The target was a DUF1905 domain-containing protein from Bacteroidota.

Target sequence: MYEFSAKVWQHTTPGGWYFVTLPQDMSKEIKLYFGKQEEGWGRMKVTALIDNYKWSSAIWFDSKSETYVLPVKAEVRKKFNIDANSEINIKLWV

Starting binder sequence: GYKKVAKGMFESIKSSLPEVFENISEKELYKKIEKIFKKAYANPNRKNEDIIADLAKLAKKYSGGSYDELYDEMEDALIMVNFKLANQ

Predicted structure:
């Protein structure tokens, strides 16, 4: 189980998806211990938790930054009134 | 354009759902994926949810499985493909 706080950011591409970035040291640890569970394009299935709301999701490894990113989908943003620059505390299970 | 995204989605499906190829060739699947994106990009009112639904229906047709699970997988894949293409 991993726990971190991160600032939500919105990608500038068409579609404008929202993400958090996992800390780099945490990302490297996850890749070291769980990297063999990665599917195509580096996708790793996770369970995420904010407060009392748990959902199934995925993280992807960005090789340029050597960090995983987690999408913050519309359902989650609506439930917690999250927007860009919101800081959220997330627990993850791989 | 739509061709790069369609290619990324095809590669994602090929990697994560190889069982689809028991019932459709790579060439035919790629054509169907490309048609979904071509249609979507030609319609300024089309939403990402419509694209994801079309991809999930396509994946269900040739791989079986739960539509809801496939919808979540196609959504994740579409997000990932767009993220990676924008960062190249």
């Amino acid at each position: 189980m991993y726990e971190f706080s991160a600032k939500v950011w919105q990608h500038t591409t068409p579609g404008g998806w929202y993400f958090v970035t996992l800390p780099q040291d945490m990302s490297k640890e996850i890749k070291l211990y769980f990297g063999k569970q990665e599917e195509g394009w580096g996708r790793m299935k996770v369970t995420a938790l904010i407060d009392n709301y748990k959902w199934s999701s995925a993280i992807w490894f960005d090789s340029k930054s050597e960090t995983y990113v987690l999408p913050v989908k519309a359902e989650v943003r609506k439930k917690f009134n999250i927007d860009a620059n919101s800081e959220i505390n997330i627990k993850l299970w791989v | 354009g739509y061709k790069k995204v369609a290619k990324g989605m095809f590669e994602s499906i090929k990697s994560s759902l190889p069982e689809v190829f028991e019932n459709i060739s790579e060439k035919e699947l790629y054509k169907k994926i490309e048609k979904i994106f071509k249609k979507a990009y030609a319609n300024p009112n089309r939403k990402n949810e419509d694209i994801i639904a079309d991809l999930a229906k396509l994946a269900k047709k040739y791989s079986g499985g739960s539509y809801d699970e496939l919808y979540d997988e196609m959504e994740d894949a579409l997000i990932m493909v767009n993220f990676k293409l924008a960062n190249q």

All structures and binding effects below are model predictions, and experiments might show otherwise.

## Design 1: E75->D, D76->L

Predicted affinity for the E75->D, D76->L variant fell sharply. In the parent sequence, both acidic residues of the binder's C-terminal helix formed salt bridges with target K73, and D76 also lay against target W60. The variant could not be placed reliably. Shortening one acid and removing the other probably undermined the charge pairing.

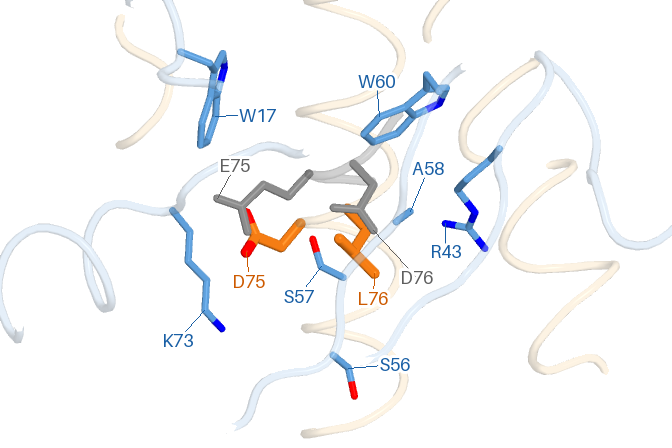
E75->D and D76->L near target W60 and K73, with old side chains gray, new ones orange and target residues blue. The close-ups each come from a single predicted structure, whose polar contacts are dashed; the text counts only contacts that most of the models share.

## Design 2: F83->Q, K84->M

Swapping F83->Q and K84->M was strongly unfavorable for predicted binding. F83 had nestled among target W9, H11, F19, D62 and V69, while K84 hydrogen-bonded to the backbone of target W41. No dependable complex emerged. Glutamine lacks the ring and methionine the side-chain donor, so either swap could have been responsible.

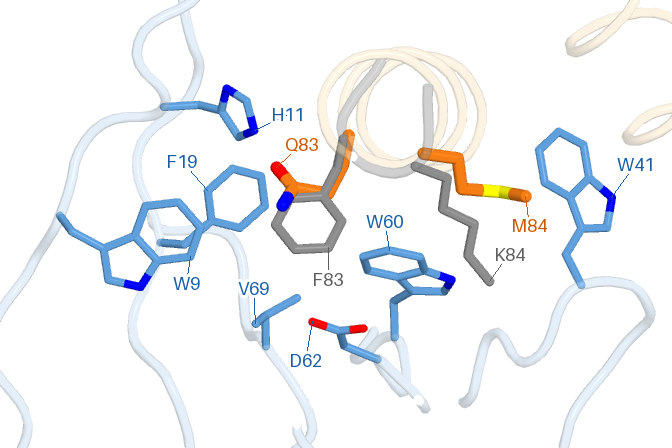
F83->Q and K84->M with target W9, F19, W41 and W60.

## Design 3: M80->D

On this prediction, M80->D left binding about the same. Aspartate kept methionine's contacts with target W41 and W60 and added hydrogen bonds to W60 and the W41 backbone. Losses elsewhere, including the salt bridge from binder E73 to target K45, may have offset these gains. The parent sequence was retained.

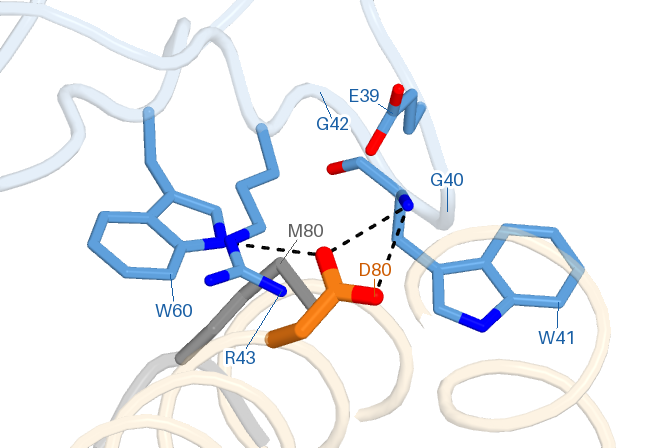
M80->D beside target W41, R43 and W60.

## Design 4: F83->I, K84->W

Modelled affinity dropped with F83->I and K84->W, and the binding mode became uncertain. Isoleucine remained hydrophobic but lacked the flat ring that had met target W9 and F19. Tryptophan replaced the flexible lysine beside target W41 with a rigid bulk. Their separate effects were not resolved.

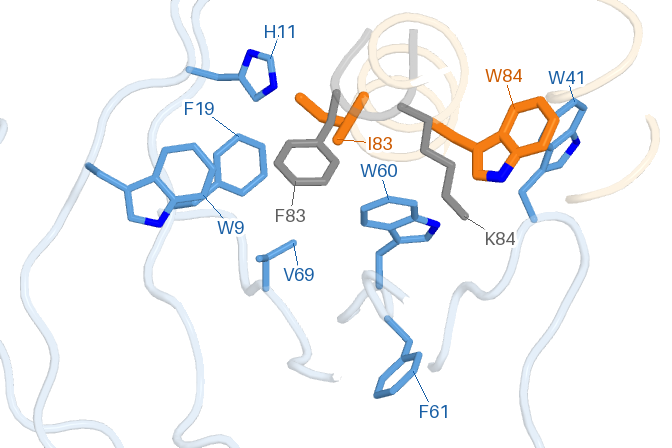
F83->I and K84->W among target W9, F19, W41 and W60.

## Design 5: E11->R, N48->Q

The E11->R, N48->Q pair was unfavorable in the prediction. E11, in the binder's first helix, had rested on target W41, and N48, in the fourth, on target W17. One swap reversed a charge and the other lengthened an amide side chain, but without a trustworthy placement neither could be singled out.

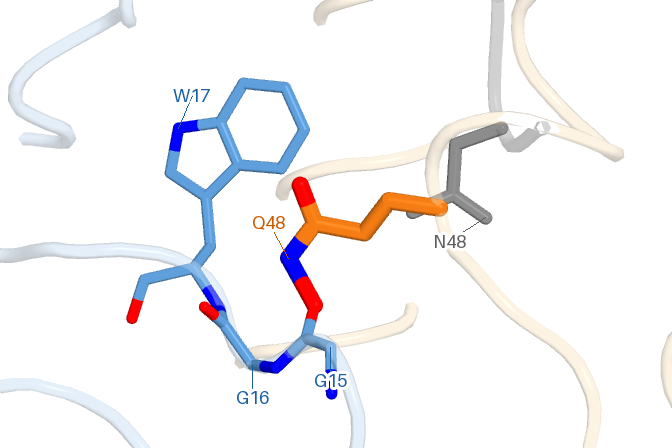
N48->Q near target G15, G16 and W17.

## Design 6: I79->A, M80->N

Together, I79->A and M80->N were predicted to strengthen binding. Alanine kept isoleucine's contacts with target W17, W60 and P71 but no longer reached F19, and asparagine stayed against target W41 and W60. Binder S12 newly met target W41, and binder E75 met target W17. The smaller side chains may have let the helix settle differently, although neither was tested alone. This design became the parent sequence.

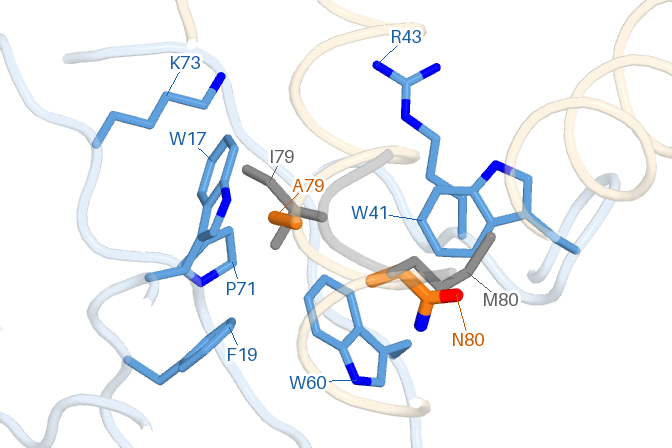
I79->A and M80->N with target W17, W41, W60 and P71.

## Design 7: S12->G

Predicted affinity for the S12->G variant went down steeply. Serine had leaned on target W41, and the variant had no well-defined position on the target. Glycine removes the side chain and tends to loosen helices, either of which could have mattered.

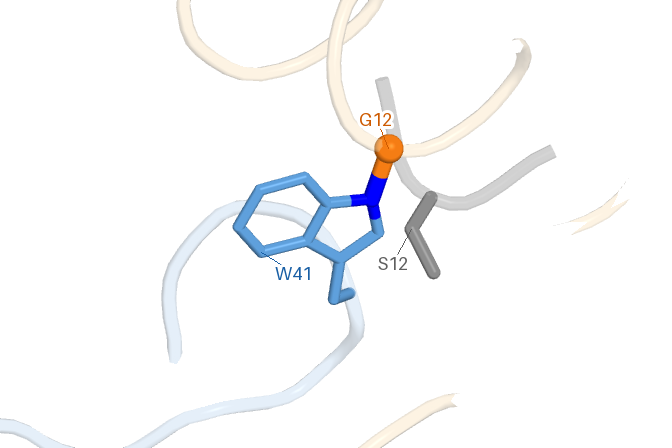
S12->G next to target W41.

## Design 8: S16->E

S16->E was highly unfavorable for computed binding. Serine, in the first helix, had only grazed target G40 and W41, and the new complex was unreliable. A longer, negative side chain might have crowded this loop or been repelled by target E39.

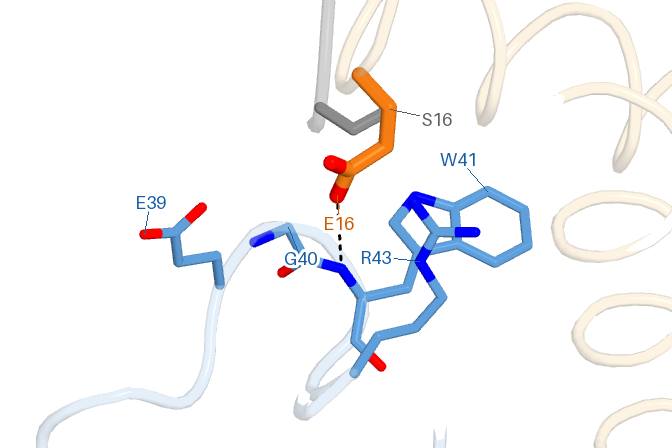
S16->E near target E39, G40, W41 and R43.

## Design 9: S15->V

On this prediction, S15->V made binding much weaker. Serine had sat against target G40, and in the starting design had hydrogen-bonded to its backbone. Valine is branched and lacks a hydroxyl, which plausibly suited this close approach poorly, though its arrangement remained uncertain.

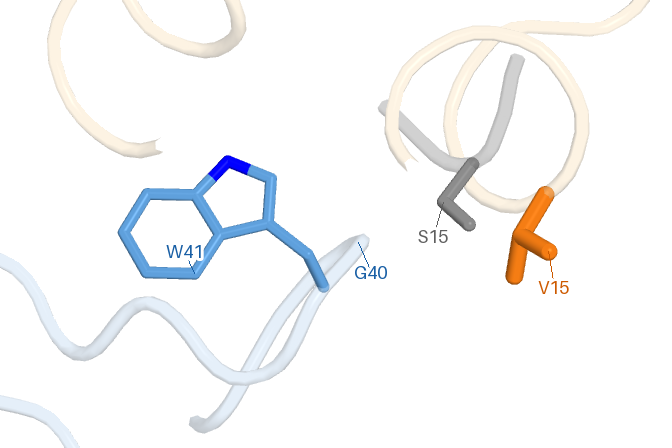
S15->V by target G40 and W41, with the variant overlaid on the earlier design's pose.

## Design 10: N87->A

Expected affinity fell substantially with N87->A, and no credible docking was obtained. N87, near the binder's C-terminus, had hydrogen-bonded to target H11 in the starting design but merely brushed it in the parent sequence. So light a contact did not explain the loss.

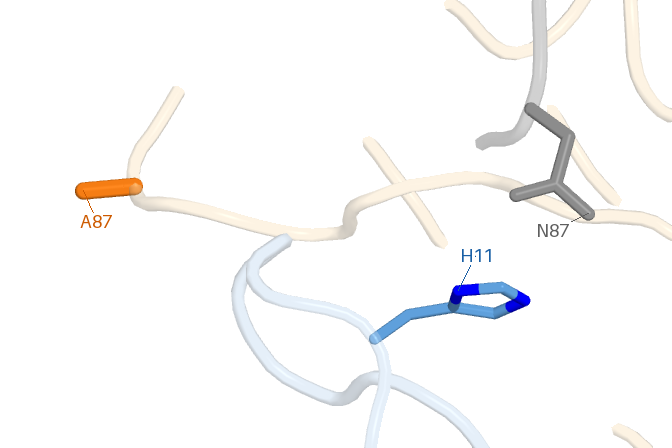
N87->A by target H11, with the variant overlaid on the earlier design's pose.

## Design 11: F83->Y

The F83->Y swap was favorable for predicted binding. Tyrosine preserved the ring's contacts with target W9, F19, W60, D62 and V69, gave up that with H11, and added a hydrogen bond to D62. Its hydroxyl apparently suited the acidic edge of this largely hydrophobic pocket. Y83 was carried forward with A79 and N80.

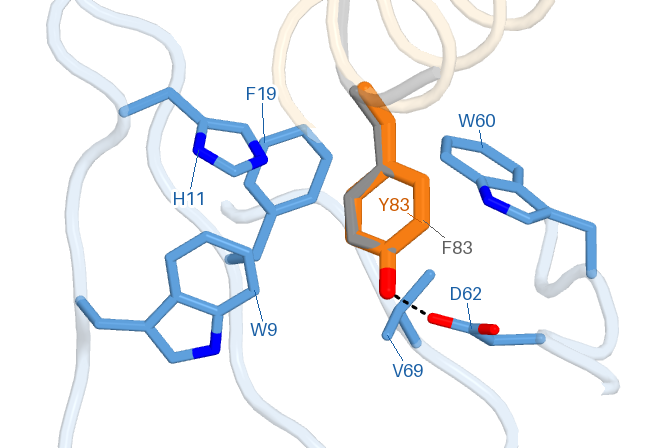
F83->Y among target W9, F19, W60, D62 and V69.

## Design 12: D76->N, A79->P

D76->N with A79->P was predicted to weaken binding greatly, and the complex was poorly defined. D76 had formed salt bridges with target R43 and K73, while A79 touched target W17, W60 and P71. Asparagine removes the charge and proline disrupts helices, so either could account for the result.

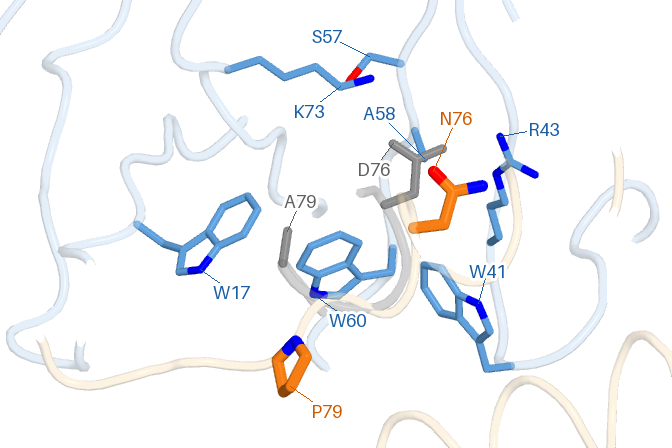
D76->N and A79->P near target R43, W60 and K73, with the variant overlaid on the earlier design's pose.

## Design 13: A79->D

Predicted affinity for the A79->D variant declined markedly. Alanine had faced the rings of target W17, W60 and P71, and no convincing arrangement was found with aspartate. Burying a charge against this nonpolar surface was probably costly.

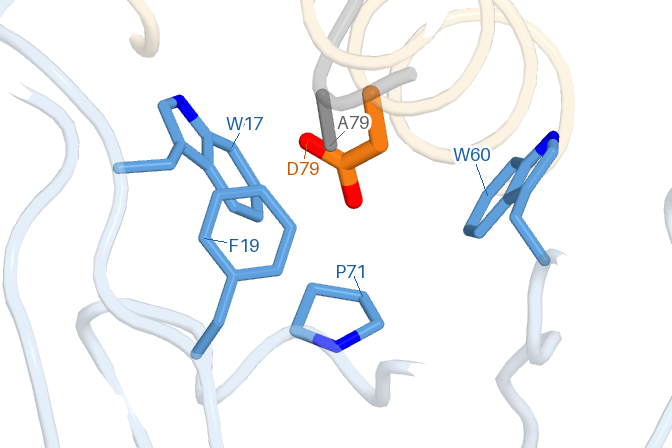
A79->D facing target W17, F19, W60 and P71.

## Design 14: N80->F

N80->F was strongly unfavorable in the model. Asparagine had contacted target W41 and W60, whereas phenylalanine left W41 and spread across target F19, R43, A58, I59, W60, V69 and P71. Meanwhile, the salt bridges from binder E75 to target K73 and from binder D76 to target R43 disappeared. The ring seemed to gain packing by displacing the helix.

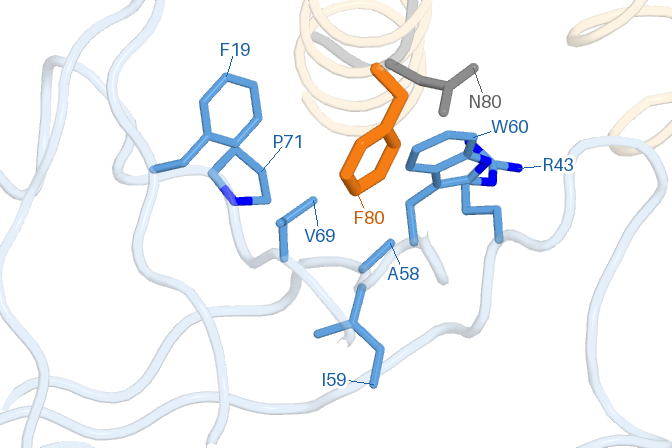
N80->F among target F19, R43, W60, V69 and P71.

## Design 15: A77->M

On this prediction, A77->M made binding much stronger. Alanine had touched target W41, while methionine lay against target R43. In the first helix, binder E11 gained a hydrogen bond to target W41, and binder S12 traded its W41 contact for hydrogen bonds to target R43. The longer side chain may have helped position R43, outweighing the lost salt bridge from binder E75 to target K73. This design became the parent sequence.

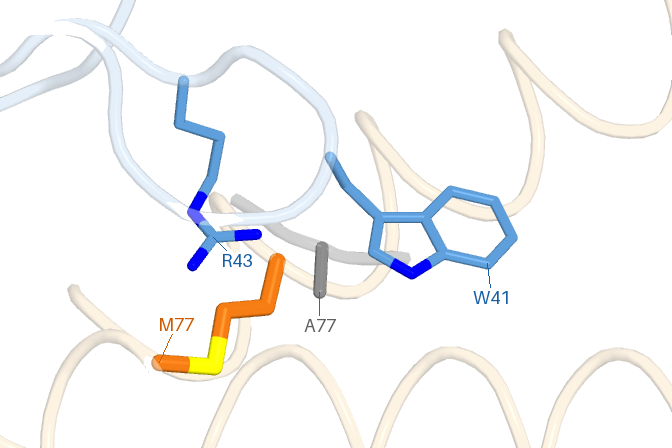
A77->M beside target W41 and R43.

## Design 16: D76->W

Computed affinity went down sharply with D76->W. Aspartate had hydrogen-bonded to target S57 and formed a salt bridge with target K73. Tryptophan made neither interaction, instead resting on target W41, K45, S56, S57 and A58. The hydrogen bonds from binder E11 and S12 also vanished, suggesting that the added packing could not replace the polar network.

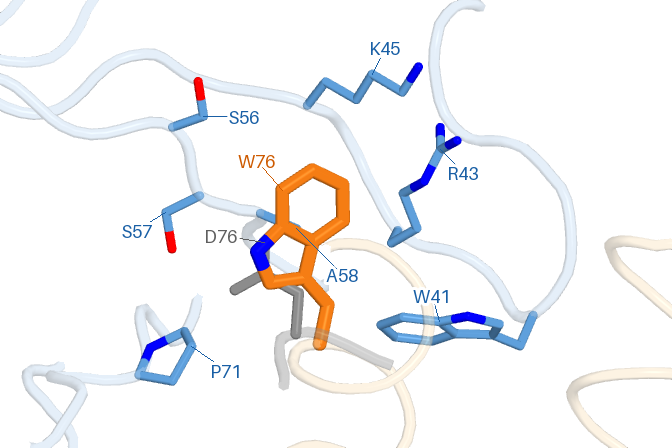
D76->W near target W41, R43, K45, S57 and A58.

## Final design and target preferences

Design 15 was the best overall. It carried A77->M, I79->A, M80->N and F83->Y, and was predicted to bind far better than the starting design, with a confidently modelled interface.

Final binder sequence: GYKKVAKGMFESIKSSLPEVFENISEKELYKKIEKIFKKAYANPNRKNEDIIADLAKLAKKYSGGSYDELYDEMEDMLANVNYKLANQ

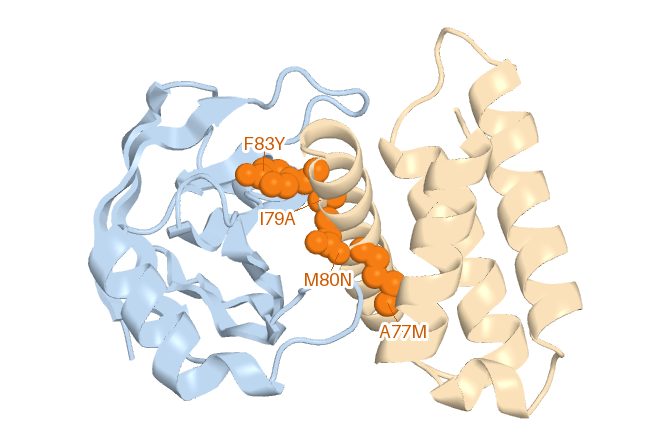
The final complex, with the target pale blue, the binder pale orange and side chains that differ from the start as orange spheres.

The predictions favored a C-terminal helix laid across target W17, W41 and W60. Binder position 83 preferred an aromatic ring, best of all a tyrosine reaching target D62. Position 77 favored methionine against target R43, and position 76 an aspartate near target K73. A small nonpolar residue at 79 worked well in combination with asparagine at 80, which ultimately hydrogen-bonded to target R43 and the W41 backbone.

In the binder's first helix, the predictions favored keeping serines 12, 15 and 16, all of which finally hydrogen-bonded to the target's E39–R43 stretch. They also favored keeping binder N87 beside target H11. Binder E11, N48, E75 and K84 contributed contacts but were changed only in paired swaps, so their individual requirements remained open.

The predictions disfavored large aromatics at binder positions 76 and 80, even where these added packing, and a negative charge at 16 or 79. Every design that removed the charge at 76 or the ring at 83 also had lower predicted affinity.